Engineer: The target is a peptidase inhibitor I78 protein from Variovorax, and the chain shown may be only one domain of it.
Target sequence: MFIAGCQSQPEFRPLTSEAPPPPSFVTVPAEEACQATQARYALGRPLNPPLLEEMRTRTGSKSARTSAAGTPLPAPADPARLNVDLDPQGLVVAARCG
The binder is an 88-residue minibinder.
Starting binder sequence: SQLEAMAAVDVSKIDDDDVDNMLKLFIMSFTNEFRRQGRSKEAKKRALDAMRRILDKFKKEKGLSDKEAKKYMKMAEKELDEAEAAAS
Where do the two meet?

Analyst: On the target, the site combines a greasy corner with a charged strand. Residues L47 and N48 lead into a helix that carries P49, P50, L52 and R56, while A64, R65 and T66 lie on a strand, with R81 on another. On the starting binder, M6 in helix 1 and V9 in the following loop rest against target P49 and P50. Further along that loop, K13 lies against R56, D15 forms a salt bridge with R81, and D18 sits on R65. From helix 2, M22 covers L52, L25 covers L47, N48 and P49, and F26 covers P49. The structures are computed, and so are the verdicts on binding, which derive from interface scores on those models and not from any measurement.

Engineer: The first candidate is S29->Q. Binder S29 is on helix 2, only grazing target L47, N48 and P49. What does a longer polar side chain do there?

Analyst: Predicted binding is reduced. Q29 has no reliably modelled position, so no contact can be credited to it. A plausible reason is size: the longer, flexible side chain may not settle where a small serine fits.

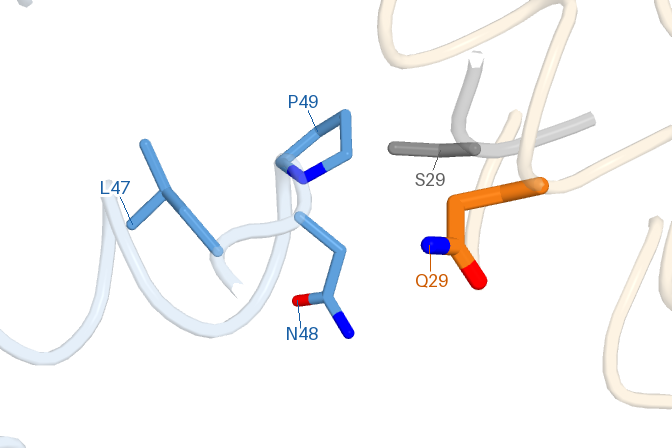
Close-up of binder S29->Q, with the old side chain gray, the new one orange, and target residues L47, N48 and P49 blue. Only one of the repeated predictions is pictured each time, with dashes for its possible hydrogen bonds; the discussion ignores those that don't recur across predictions.

Engineer: So the start remains the running best. Now F26->L, also on helix 2. F26 lies against target P49, and this replacement trades an aromatic ring for a smaller greasy side chain.

Analyst: That leaves predicted binding essentially unchanged, so the start stays in place. L26 still covers P49. Around it, N21 gains an H-bond to T66, M22 reaches P49 and M28 reaches G90, while V9 loses P50. Leucine is probably tolerated because it keeps a nonpolar surface against the proline.

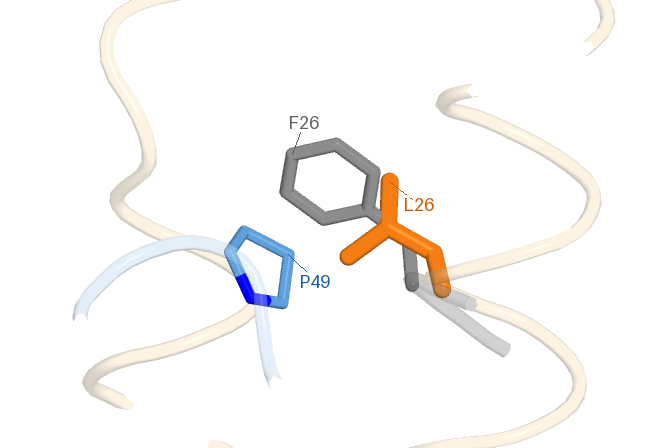
Close-up of binder F26->L beside target residue P49.

Engineer: The next candidate is M22->L. In the running best, M22 rests on target L52. Both side chains are nonpolar, but they differ in shape.

Analyst: Predicted binding is again unchanged, and the replacement isn't carried forward. L22 touches L52 more lightly than M22 did. The greasy character survives, which may be why the weaker contact costs nothing visible.

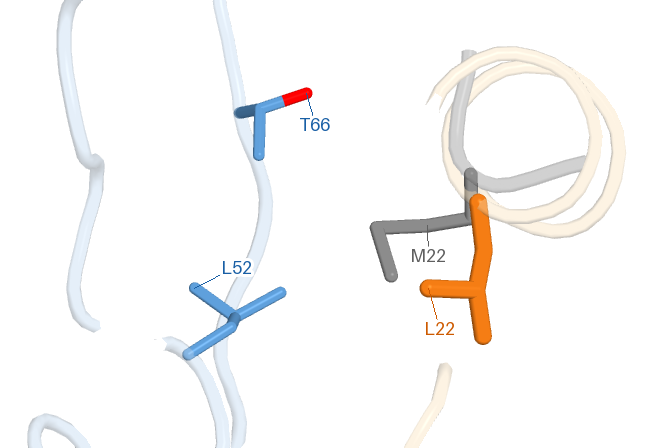
Close-up of binder M22->L near target residues L52 and T66.

Engineer: Back to position 26, this time with F26->E. The phenylalanine on P49 gives way to a negative charge.

Analyst: Here predicted binding is reduced. E26 isn't placed with confidence, and the contact with P49 is no longer seen. The likely reason is polarity: a charged side chain gains little from a proline surface that suits a nonpolar one. The start is still the running best.

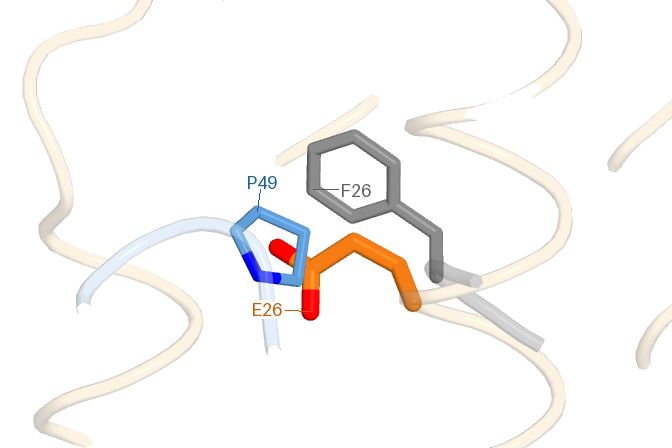
Close-up of binder F26->E beside target residue P49.

Engineer: Consider K13->H, in the loop between helices 1 and 2. K13 lies against target R56, and its backbone H-bonds to the backbone of A64.

Analyst: This candidate shows a large gain: predicted binding is much improved, and H13 is carried forward. H13 stays against R56 and adds an H-bond to it. Two less comfortable features appear as well, with D10 near E53 and D15 near D78, each a pair of negative charges. The gain may come partly from removing lysine's positive charge from beside an arginine, since histidine is often neutral.

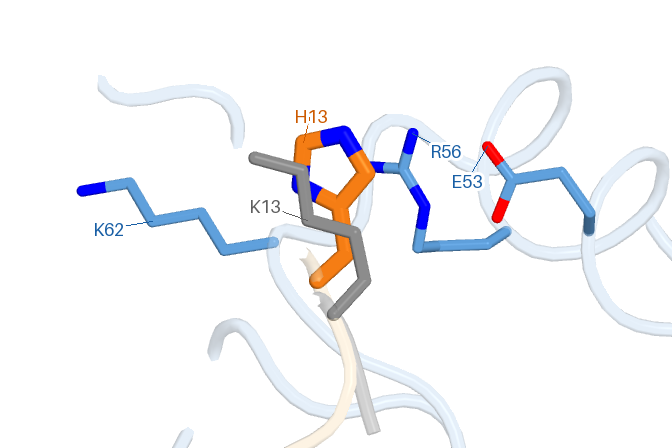
Close-up of binder K13->H near target residues E53, R56 and K62.

Engineer: With H13 in the running best, two replacements arrive together: A5->Y on helix 1 and L25->M on helix 2. A5 only brushes target P50, while L25 covers L47 and P49.

Analyst: Together they reduce predicted binding, so neither is kept. Y5 now lies on P50, and M25 covers L47, N48 and P49, so the direct contacts look fuller. Elsewhere, though, D18 loses its salt bridge with R65 and N21 loses its H-bond to the backbone of T66. Those losses may outweigh the added surface, but the pair can't be separated.

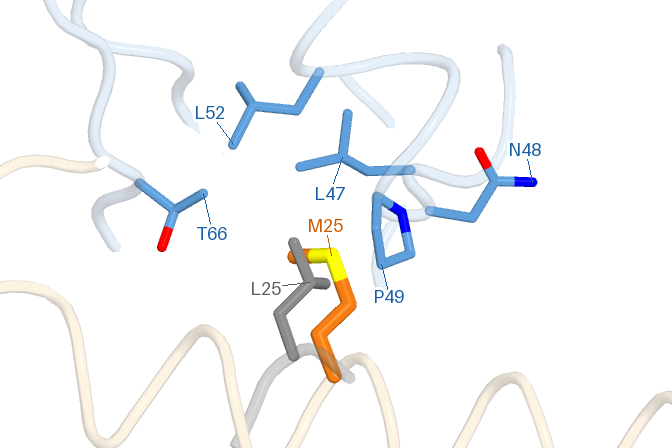
Close-up of binder L25->M near target residues L47, N48, P49, L52 and T66.

Engineer: Next is D15->A, in the binder loop. In the running best, D15 H-bonds to target S63 but also sits close to the negatively charged D78. Which matters more, the bond or the repulsion?

Analyst: Predicted binding is reduced, and D15 stays. A15 makes only slight contact with A64. Alanine can't replace the side-chain H-bond, and losing it probably costs more than relief from D78 returns.

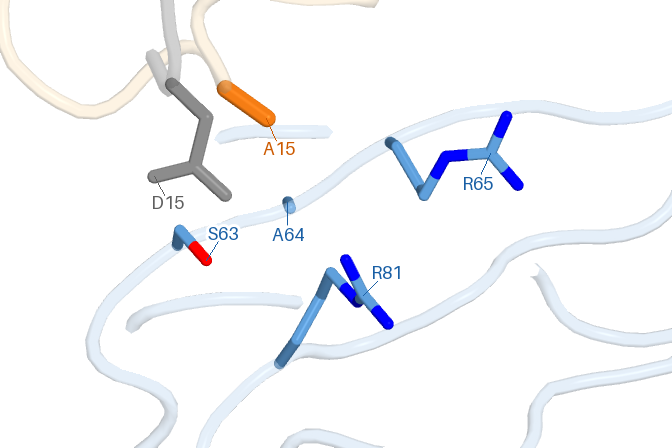
Close-up of binder D15->A near target residues S63, A64, R65 and R81.

Engineer: A5 comes up again, now alone, as A5->G. The alanine grazes target P50, and glycine removes its small side chain.

Analyst: Predicted binding is reduced here too, and A5 is retained. G5 has much the same faint contact with P50. Farther off, D18 no longer rests on R65, and N21 loses its H-bond to the backbone of T66. Glycine makes helices more flexible, which might disturb the binder, but the local contact doesn't explain the result.

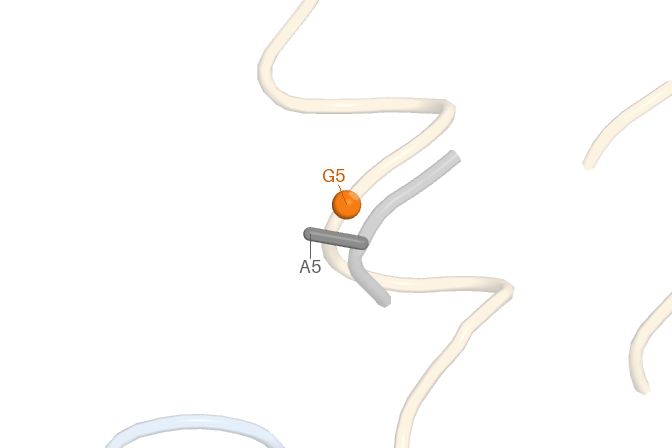
Close-up of binder A5->G, with no target residue near enough to be drawn.

Engineer: What about M75->E? M75 is on helix 4 and has no lasting contact with the target.

Analyst: Predicted binding is improved, so E75 joins H13 in the running best. The new side chain has no lasting target contact either, so the interface doesn't explain the gain. An effect on the binder itself is possible, since a greasy residue becomes a charged one, but the contacts can't confirm it.

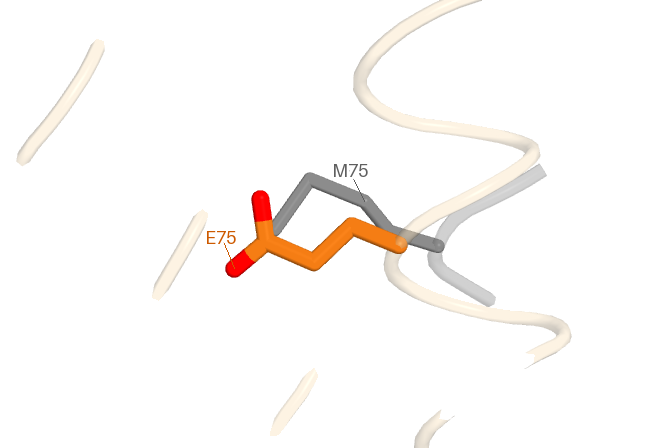
Close-up of binder M75->E, with no target residue near enough to be drawn.

Engineer: Position 22 returns with M22->D. The methionine covers target L52, and the replacement is short and negatively charged.

Analyst: The loss is large, with predicted binding much reduced. D22 has no lasting contact with the target, and D18 comes away from R65. H13 gains a side-chain H-bond to the backbone of K62, yet that doesn't rescue the candidate. A charged group is probably a poor partner for leucine. M22 stays.

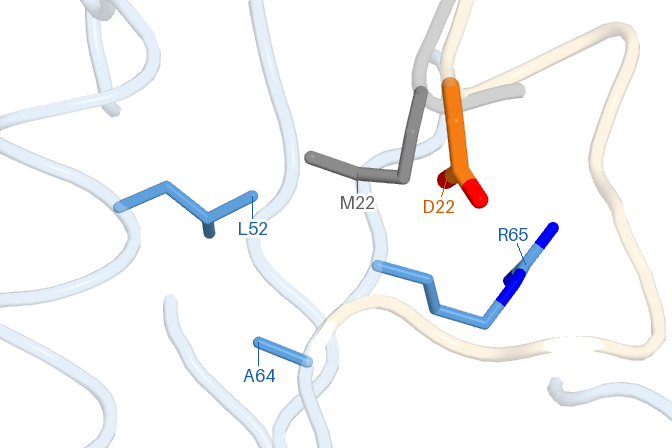
Close-up of binder M22->D near target residues L52, A64 and R65.

Engineer: Another pair: E4->D on helix 1 and R35->K on helix 2. Neither old residue has a lasting target contact, and each replacement keeps its charge.

Analyst: Predicted binding is improved, and both replacements are carried forward beside H13 and E75. D4 and K35 remain without lasting target contacts, though N21 now rests on R65. That shift may contribute, but the contacts don't show how these replacements would cause it, or which one matters.

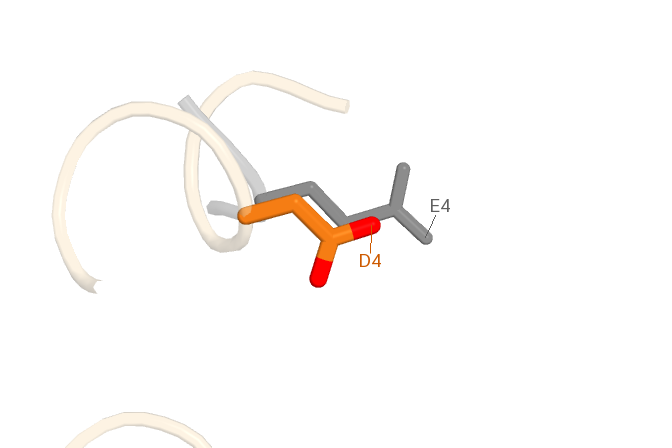
Close-up of binder E4->D, with no target residue near enough to be drawn.

Engineer: Now H13->Q. H13 both lies against target R56 and H-bonds to it. Glutamine is polar and uncharged, so can it stand in?

Analyst: It can't in this model: predicted binding is reduced. Q13 scarcely meets R56 and makes no H-bond to it, and D15 loses its H-bond to S63. The like-charge pairs at E53 and D78 also disappear, but that isn't enough to compensate. Being uncharged is evidently not sufficient at this position; the lost contact with R56 is the likelier problem. H13 remains.

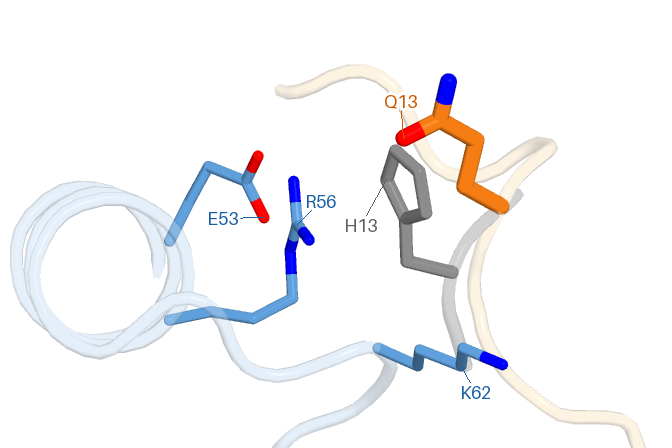
Close-up of binder H13->Q near target residues E53, R56 and K62.

Engineer: Two replacements come together again: D18->K in the loop and S29->R on helix 2. D18 lies on target R65 and forms a salt bridge with it, while S29 rests on N48.

Analyst: Predicted binding is much reduced, and the running best stands. Neither K18 nor R29 has a dependable modelled position. Lysine at 18 would bring a positive charge towards R65 in place of a negative one, a likely source of trouble. The larger arginine may contribute too, and this candidate can't divide the blame.

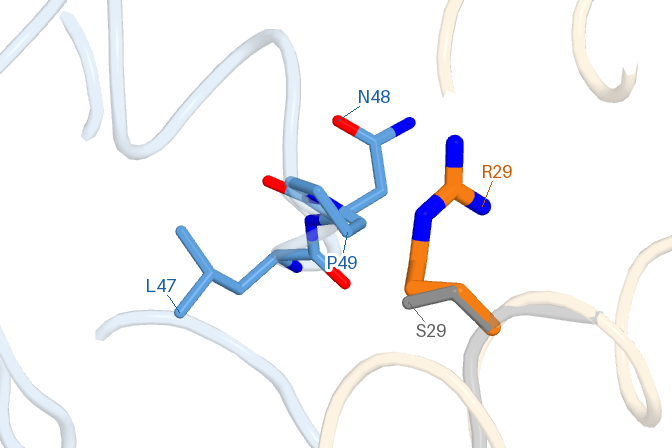
Close-up of binder S29->R laid onto the earlier design's pose, near target residues L47, N48 and P49.

Engineer: Then M6->F, on helix 1. M6 covers target N48 and P50, and phenylalanine brings a rigid aromatic ring.

Analyst: Predicted binding is much reduced, even though F6 covers N48, P49 and P50, one residue more than before. The contacts don't explain this. The ring's rigidity may fit poorly, but that is only a guess. M6 is kept.

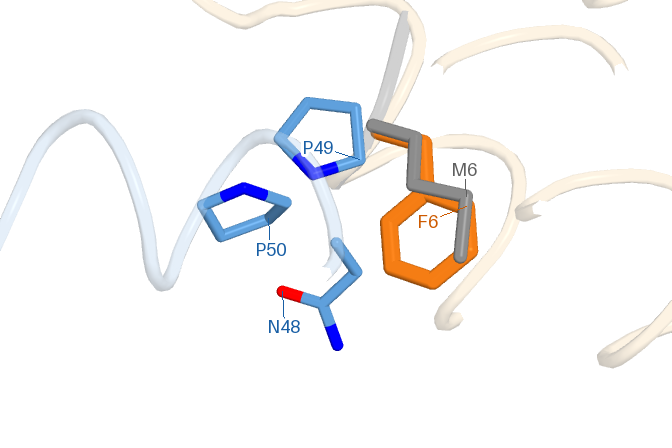
Close-up of binder M6->F near target residues N48, P49 and P50.

Engineer: Position 26 once more, with F26->I. The ring on target P49 gives way to a branched greasy side chain.

Analyst: This one is also much reduced in predicted binding. I26 still covers P49, so greasy contact alone isn't enough. V9 moves from P50 to E53, and D15 loses its H-bond to S63. Isoleucine's different shape may be involved, but the contact at P49 doesn't account for so large a drop. F26 stays.

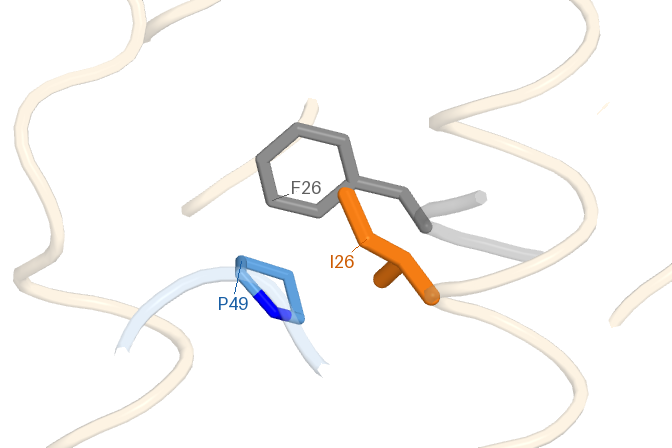
Close-up of binder F26->I beside target residue P49.

Engineer: Next, D18->P together with L25->Q. D18 holds its salt bridge with target R65. L25 covers a broad patch: L47, N48, P49, L52 and T66.

Analyst: Predicted binding is much reduced, and neither replacement is adopted. P18 barely meets R65 and can't form a salt bridge. Q25 gains a side-chain H-bond to the backbone of L47 and touches L47 and L86, but gives up the rest of the patch. H13 also loses its H-bond to R56. Lost charge pairing and lost greasy contact are both plausible causes, and they can't be separated here.

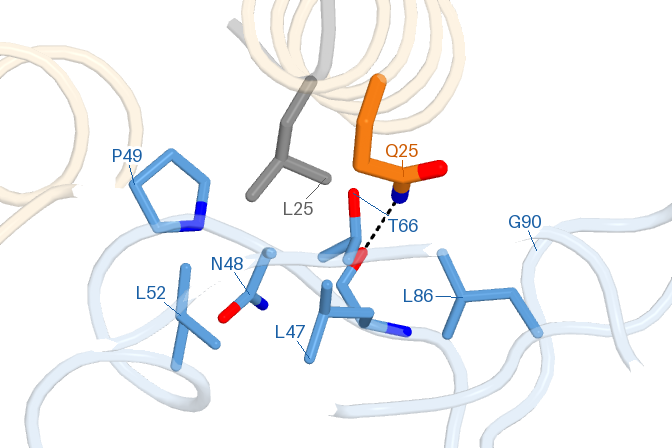
Close-up of binder L25->Q near target residues L47, N48, P49, L52, T66, L86 and G90.

Engineer: And H13->E with D18->Y? H13 H-bonds to target R56, and D18 pairs with R65. One replacement adds a negative charge and the other removes one.

Analyst: Predicted binding is reduced. E13 has no lasting target contact, despite an arginine nearby. Y18 spreads over S63, R65 and R81 and H-bonds to R81, but the salt bridge with R65 is gone, as is the D15 H-bond to S63. Lost polar contacts probably outweigh the new tyrosine surface, though the two replacements remain tangled.

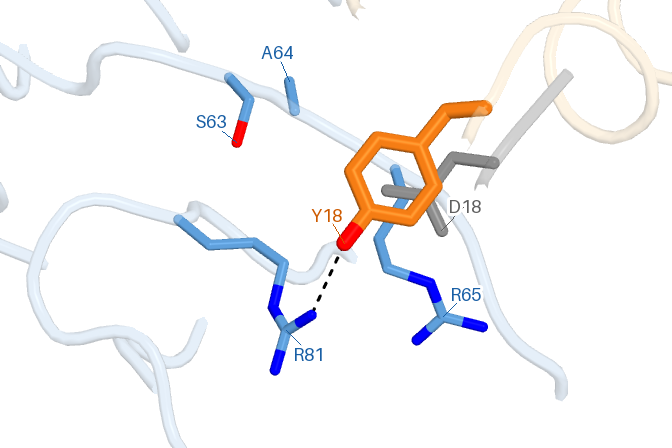
Close-up of binder D18->Y near target residues S63, A64, R65 and R81.

Engineer: Which design is best overall, then?

Analyst: It is the running best carrying K13->H, M75->E, E4->D and R35->K. Its predicted binding is much improved over the start, and its interface is modelled with confidence.
Final binder sequence: SQLDAMAAVDVSHIDDDDVDNMLKLFIMSFTNEFKRQGRSKEAKKRALDAMRRILDKFKKEKGLSDKEAKKYMKEAEKELDEAEAAAS

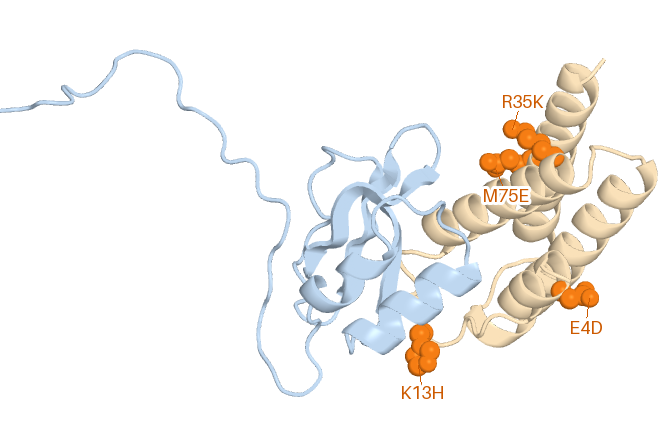
The whole final complex, with the target pale blue, the binder pale orange, and the side chains that differ from the start shown as orange spheres.

Engineer: What does this target want from a binder?

Analyst: The predictions favor nonpolar side chains over the corner formed by L47, P49, P50 and L52. At binder position 22, methionine or leucine serves, while aspartate costs a great deal. At 26, phenylalanine is safe and leucine was tolerated in the start, but glutamate and isoleucine both lose, so shape may matter as well as greasiness. Leucine at 25 is worth keeping, although both of its replacements were tried alongside others. Keep methionine at 6, where more contact from phenylalanine didn't help.

Along the charged strand, they favor aspartate at 15, which reaches S63, and aspartate at 18, which pairs with R65. Every replacement at 18 came with a second one, so that lesson is less certain. Histidine at 13 suits R56 better than lysine or glutamine; glutamate also lost, but only in a pair.

Small residues look best at 5 and 29, again with some doubt where replacements were combined. Avoid charge on the greasy corner, avoid a positive charge facing R65, and don't judge a candidate by its contact surface alone. The gains from E75 and from the D4 and K35 pair lie away from the target and remain unexplained. Whether any of these designs really binds is unknown.